# Shaping a nanobody against integration host factor subunit alpha

A phenylalanine on a loop, beside helices rich in methionine and arginine, marks this site on integration host factor subunit alpha, part of a bacterial DNA-bending protein. None of these binders has been made or assayed, so all structures and outcomes are predictions.

Target: MAKTVTRADLVEALARRANMQRTDANRLLTRMLEMMQDALVDGDTVKLSRFGNFNVRAKRQRIGRNPKTGEEVPITPRRVVTFRPSQMMRDFVEKGGRGRAKS

Starting nanobody: EVQLVESGGGLVQPGGSLRLSCAASGFIDGLIASGWFRQAPGQEREFVAAILSAGSRTDYSDSAEGRFTISRDNAKNTVYLQMNSLKPEDTGVYFCARIFLDDSFGLYAVWGQGTQVTVSS

Numbering runs sequentially along each chain rather than by an antibody scheme. Substituted residues are always the binder's, and their partners the target's. Each mutant is built on, and compared with, the best so far, called the working design.

## L52F and D102S

The starting nanobody has no reliable pose, so its contacts are unknown. What do L52F in CDR2 and D102S in CDR3 do?

They are expected to help, and become the working design. Phe52 lies against target Arg31, Met32 and Met35, while Ser102 grazes Arg50. The ring plausibly suits the methionines, though either substitution could be responsible.

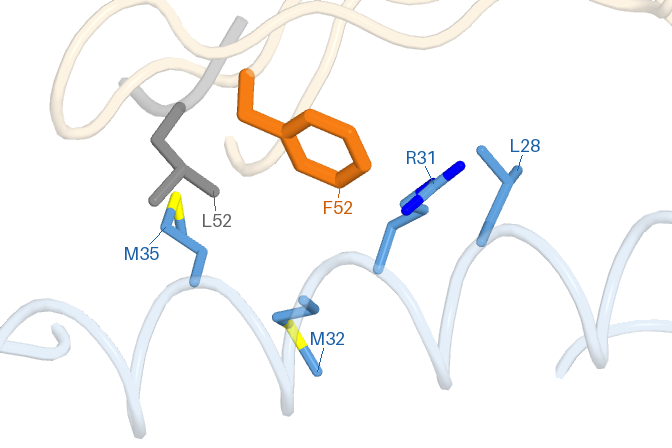
L52F near target Arg31, Met32 and Met35, with the old side chain gray, the new orange and target residues blue. Dashes in these pictures mark polar contacts in a single prediction; the text goes by what most predictions agree on, which may be fewer bonds.

## A109Q

Ala109 in CDR3 rests on target Ala18. How does A109Q fare?

It is expected to hurt, and is dropped. No dependable pose emerges, perhaps because this spot against the helix has room only for a small side chain.

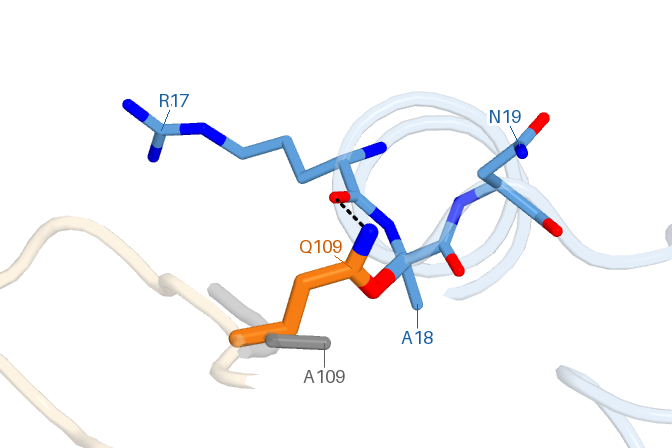
A109Q beside target Arg17, Ala18 and Asn19.

## D59F and F105V

Asp59 in CDR2 forms salt bridges with target Arg27 and Arg31, and Phe105 in CDR3 meets Arg50, Phe51, Met88, Met89 and Phe92. What follows from D59F and F105V?

The pair is expected to hurt badly, so the working design stands. The pose becomes uncertain; lost charge pairing and reduced hydrophobic contact are both plausible causes.

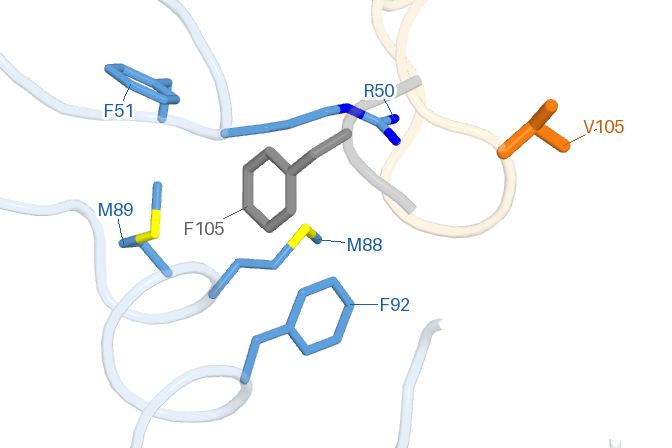
F105V overlaid on the earlier pose, near target Phe51, Met88, Met89 and Phe92.

## Y108Q

Tyr108 in CDR3 leans on target Arg17. Does Y108Q make a difference?

It is expected to help, and is kept. Gln108 retains the contact, and binder Ser104 gains a hydrogen bond to Arg17. A slimmer side chain may let the loop settle around the arginine.

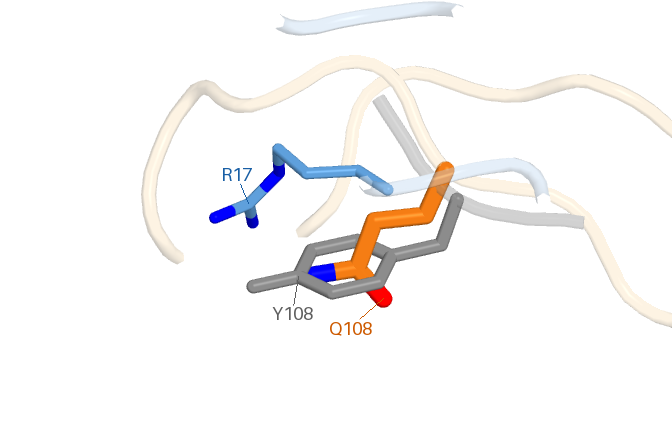
Y108Q next to target Arg17.

## F52M, R57S, I99P and S104D

Phe52 covers target Arg31, Met32 and Met35, while Arg57 in CDR2 touches Met35 and pairs with Asp38. In CDR3, Ile99 skims Leu14, Met20 and Leu28, and Ser104 bonds to Arg17. What comes of F52M, R57S, I99P and S104D?

This mutant is expected to hurt and is set aside. Pro99 meets Leu28 and Asp104 pairs with Arg17, but Met52 holds only Met35 and Ser57 loses the salt bridge. The CDR2 losses may outweigh the gains.

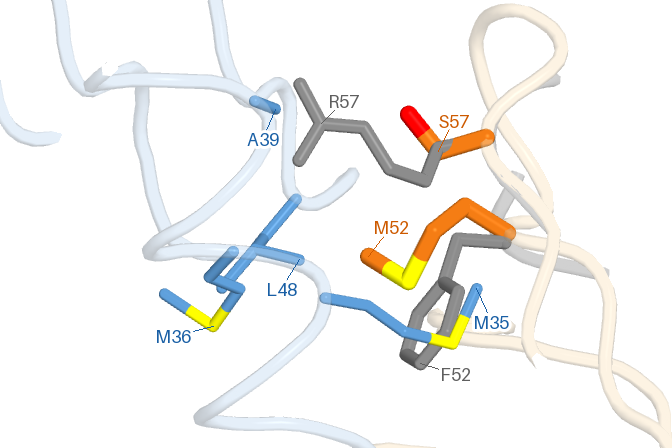
F52M and R57S near target Met35, Met36 and Ala39, with the old binder overlaid on the new pose.

## F52N, D59L, D103T and F105L

Phe52 and Phe105 cover the hydrophobic patches around target Met32 and Met88, Asp59 pairs with Arg27 and Arg31, and Asp103 in CDR3 with Arg50. Where do F52N, D59L, D103T and F105L lead?

They are expected to hurt severely and are discarded. No credible pose remains, possibly because aromatic packing and salt bridges disappear together.

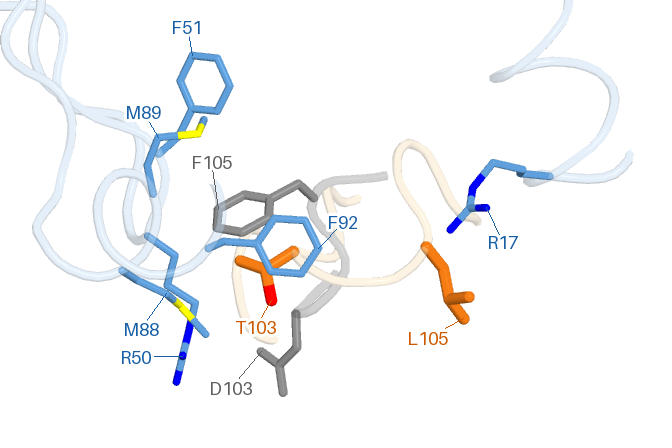
D103T and F105L on the earlier pose, near target Arg50, Phe51 and Met88.

## I99Y, F105R, L107E and Q108V

Along CDR3, Ile99 brushes target Leu28, Phe105 occupies the Met88 patch, Leu107 touches Leu14 and bonds through its backbone to Arg17, and Gln108 meets Arg17. How about I99Y, F105R, L107E and Q108V?

Expected to hurt greatly, they go no further. The mutant lacks a reliable pose, probably because charges at 105 and 107 are costly to bury against nonpolar side chains.

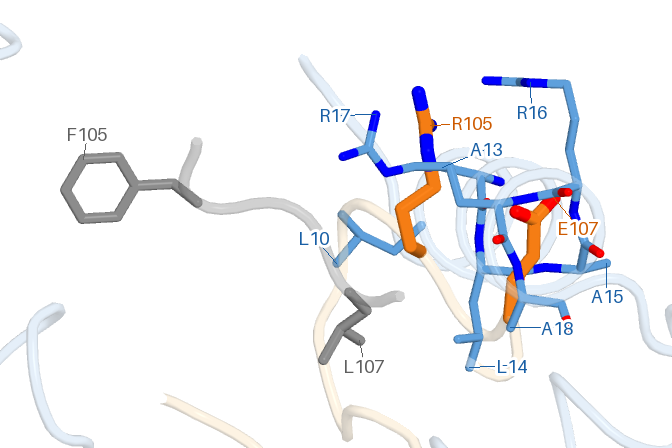
F105R and L107E on the earlier pose, near target Leu10, Leu14 and Arg17.

## F105M and A109D

Phe105 sits among target Phe51, Met88, Met89 and Phe92, and Ala109 against Ala18. What happens with F105M and A109D?

These are expected to hurt a great deal, and neither is kept. The pose is unresolved. Asp109 may share the difficulty of glutamine there, but Met105 could also contribute.

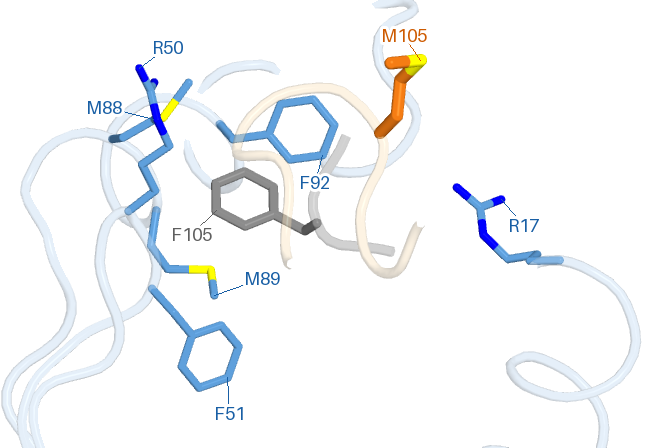
F105M on the earlier pose, among target Phe51, Met88, Met89 and Phe92.

## F52K and D59W

Phe52 and Asp59 both contact target Arg31, with the ring also covering Met32 and Met35. What is the effect of F52K and D59W?

The combination is expected to hurt sharply and is rejected. No clear pose forms; adding a positive charge while removing a negative one probably sits poorly with Arg27 and Arg31.

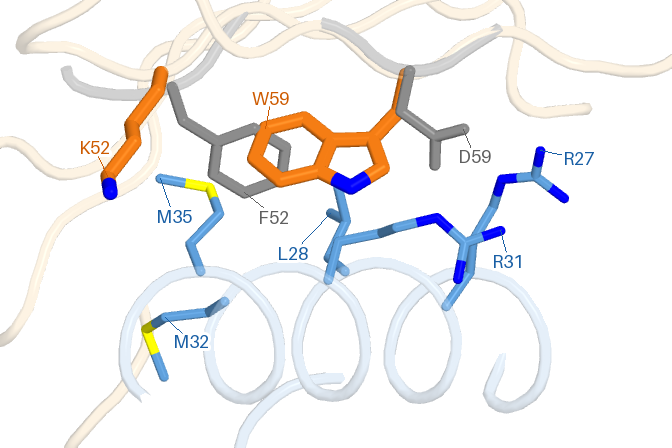
F52K and D59W on the earlier pose, near target Arg27, Arg31 and Met35.

## R57K, D59E, F105I and G106K

Arg57 pairs with target Asp38, and Asp59 with Arg27 and Arg31. Phe105 covers the Met88 patch, and neighboring Gly106 hardly reaches Arg17. How do R57K, D59E, F105I and G106K compare?

They are expected to make little difference, so the working design stays. Lys57 keeps Met35 but loses Asp38, Glu59 pairs with Arg27, and Lys106 lies against the like-charged Arg17. Ile105 retains most of its patch. Largely conserved chemistry at 59 and 105 may explain the tolerance.

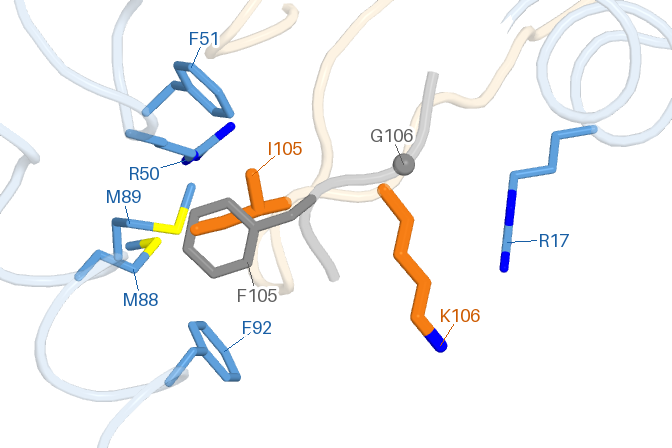
F105I and G106K near target Arg17, Met88, Met89 and Phe92.

## F52D and F105E

Phe52 faces target Met32 and Met35, and Phe105 faces Met88 and Met89. What do F52D and F105E bring?

This mutant is expected to hurt heavily and is abandoned. It has no trustworthy pose, likely because carboxylates give up water with little return on hydrophobic surfaces.

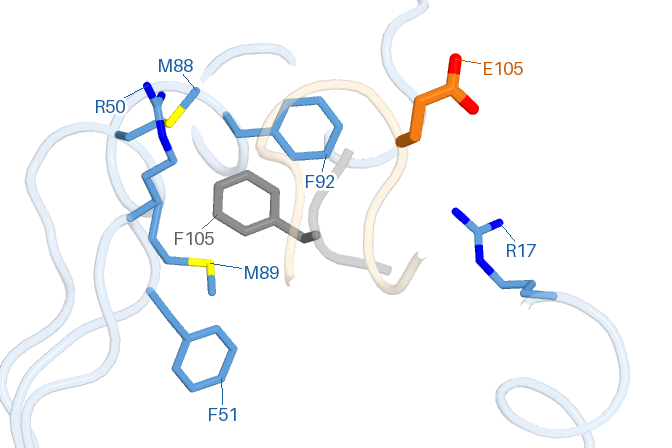
F105E on the earlier pose, near target Phe51, Met88 and Phe92.

## I32L, R57Q, D103S and G106A

Ile32 in CDR1 touches target Met32, Arg57 pairs with Asp38, Asp103 pairs with Arg50, and Gly106 grazes Arg17. What results from I32L, R57Q, D103S and G106A?

Together they are expected to help, and all carry forward. Leu32 keeps Met32, Gln57 hydrogen-bonds to Arg31, Ala106 rests on Arg17, and Ser103 only skims Arg50. The new contacts may offset the lost salt bridges and the Arg17 contacts lost by binder Ser104 and Gln108, but no single substitution can be credited.

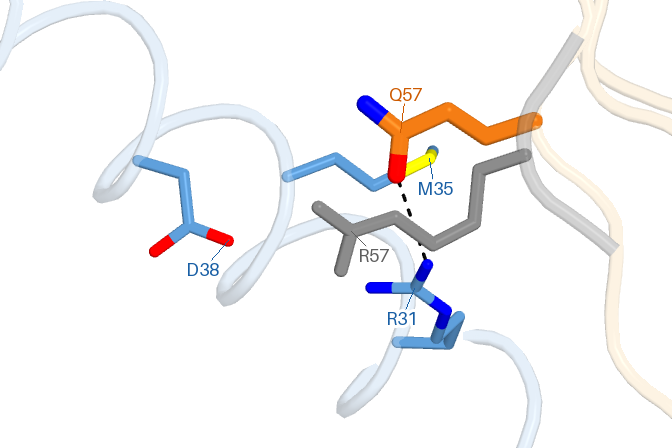
R57Q beside target Arg31, Met35 and Asp38.

## G35Y and Q57R

Gly35 in CDR1 has no lasting contact, while Gln57 engages target Arg31 and Met35. How do G35Y and Q57R turn out?

They are expected to hurt, leaving the working design unchanged. The pose shifts: Tyr35 lies on Leu28 and hydrogen-bonds to its backbone, and Arg57 pairs with Asp42 and Asp44. Some framework contacts are exchanged, but the contacts do not clearly explain the setback.

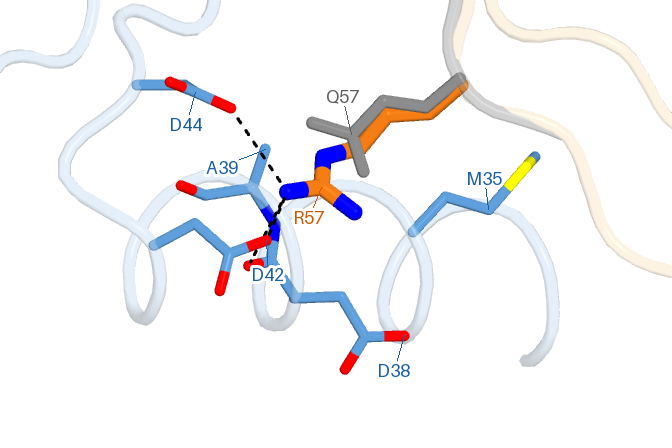
Q57R near target Asp42 and Asp44, with the old binder overlaid on the new pose.

## F52L, Q57R, T58S and L101I

Phe52 and Gln57 both touch target Arg31 and Met35, Thr58 in CDR2 brushes Arg31, and Leu101 in CDR3 meets Phe51. What about F52L, Q57R, T58S and L101I?

The set is expected to hurt and is not adopted. Ile101 keeps Phe51, Ser58 grazes Met35 and Arg57 pairs with Asp42, but neither Leu52 nor Arg57 reaches Arg31. Binder Phe47 and Ile99 also lose contacts, so looser packing may be responsible.

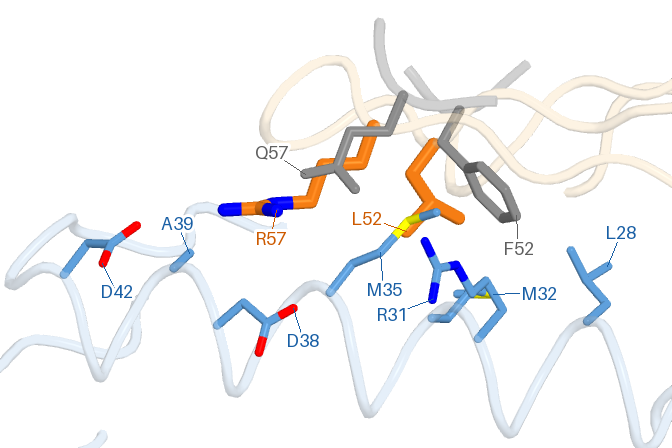
F52L and Q57R near target Arg31, Met32, Met35 and Asp42.

## Q57E and T58E

Gln57 hydrogen-bonds to target Arg31, which Thr58 only just reaches. Do Q57E and T58E matter?

They are expected neither to help nor to hurt, and are left out. Glu57 forms a salt bridge with Arg31 but approaches Asp38, so attraction and repulsion may cancel. Glu58 stays peripheral.

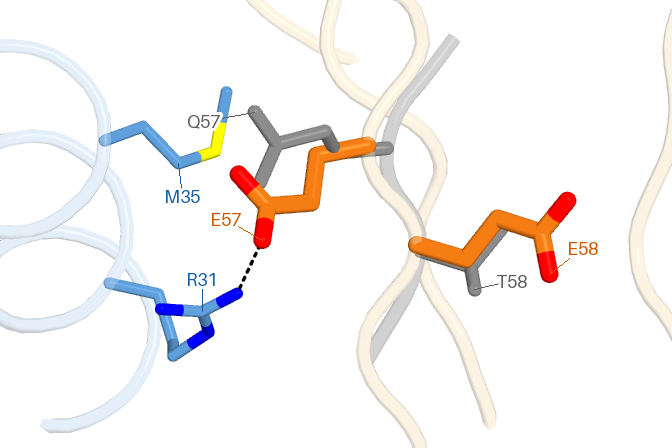
Q57E and T58E beside target Arg31 and Met35.

## F52W and L101M

Phe52 spans target Arg31, Met32 and Met35, and Leu101 rests on Phe51. What changes with F52W and L101M?

The mutant is expected to hurt, so it is passed over. Met101 keeps Phe51 and Trp52 adds Leu28, but binder Leu32 and Ile99 lose target Met32 and Met20, respectively. The larger ring may hold its neighbors away.

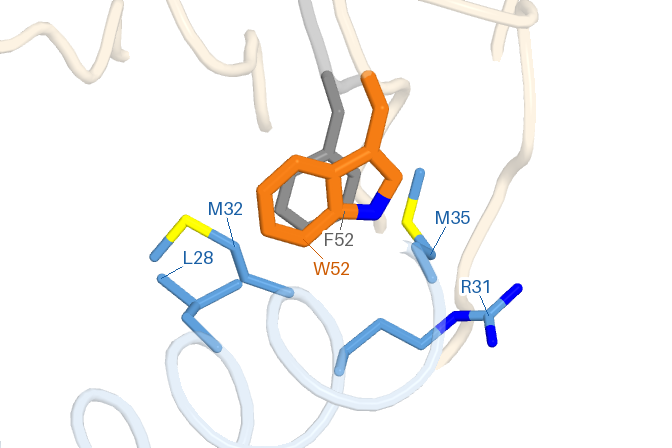
F52W against target Leu28, Arg31, Met32 and Met35.

## G35Y and F52L

Gly35 lacks a steady partner, and Phe52 lies across target Arg31, Met32 and Met35. How do G35Y and F52L behave together?

They are expected to help, and enter the working design. In a shifted pose, Tyr35 rests on Leu28 and bonds to its backbone, Leu52 meets Met35 and Met36, and binder Leu32 reaches Leu48. Each substitution also appears in a less favored mutant, which suggests that the smaller residue at 52 suits the pose associated with Tyr35.

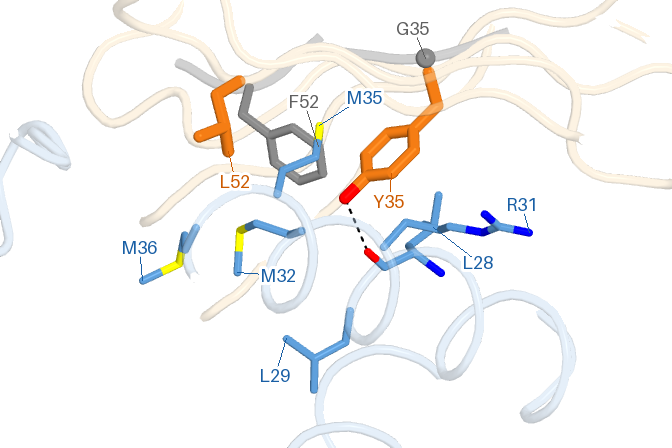
F52L and G35Y near target Leu28, Met35 and Met36, with the old binder overlaid on the new pose.

## Q57R, I99L, L101I and A106Q

Gln57 now touches target Met35, Asp38 and Ala39, Ile99 meets Leu28 and Met32, Leu101 engages Arg50 and Phe51, and Ala106 rests on Arg17. What do Q57R, I99L, L101I and A106Q do?

The group is expected to help and is retained. Arg57 adds salt bridges with Asp42 and Asp44, Leu99 adds Leu14, and Ile101 and Gln106 preserve existing contacts. Charge pairing and fuller packing may both contribute, although the same bridges are not enough in the G35Y and Q57R mutant.

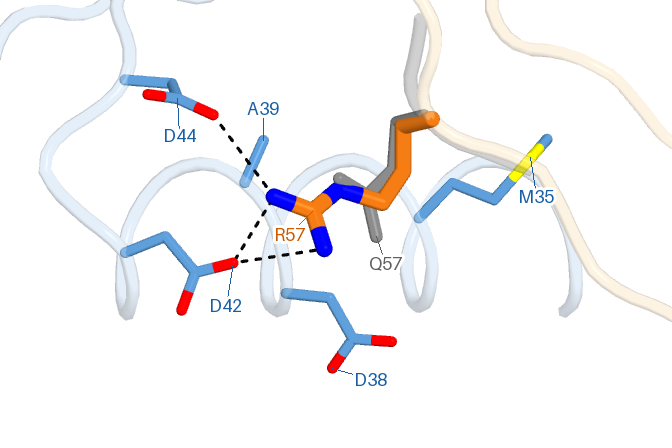
Q57R near target Asp38, Asp42 and Asp44.

## What this target wants

That mutant is the best overall, predicted to be far better than the start, with a confidently modelled interface.

Final nanobody: EVQLVESGGGLVQPGGSLRLSCAASGFIDGLLASYWFRQAPGQEREFVAAILSAGSRTDYSDSAEGRFTISRDNAKNTVYLQMNSLKPEDTGVYFCARLFISSSFQLQAVWGQGTQVTVSS

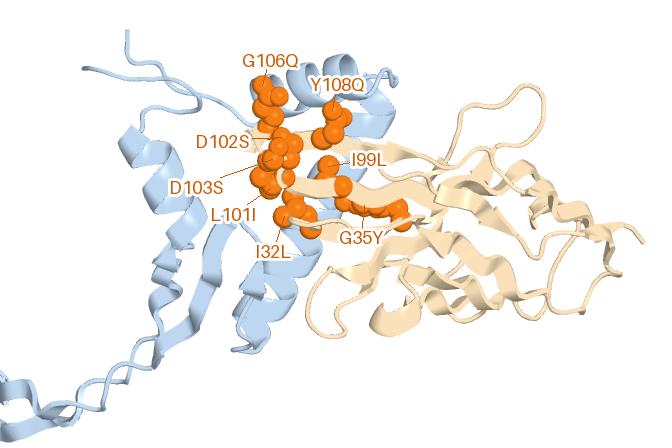
The final complex, with the target pale blue, the binder pale orange and side chains that differ from the start as orange spheres.

The predictions favor a hydrophobic center. Binder Leu32, Tyr35, Leu52 and Leu99 cover the target helix from Leu28 to Met36, supported by framework Phe37, Phe47 and Trp111. Tyrosine at 35 is favored alongside leucine at 52. Binder Ile101 meets target Phe51, and Phe105 covers Met88, Met89 and Phe92; of its replacements, all tried in combination, only isoleucine appears tolerated.

Around this center, they favor complementary charges: binder Asp59 by target Arg31, Asp29 by Arg50 and, in the final pose, Arg57 by Asp42 and Asp44. Glutamine is preferred to tyrosine at binder 108, beside target Arg17.

They disfavor enlarging binder Ala109, as well as mutants that put a charge at 52, 105 or 107 or a hydrophobic residue at 59. An added salt bridge does not by itself predict stronger binding, so each substitution is best judged with its neighbors and its pose.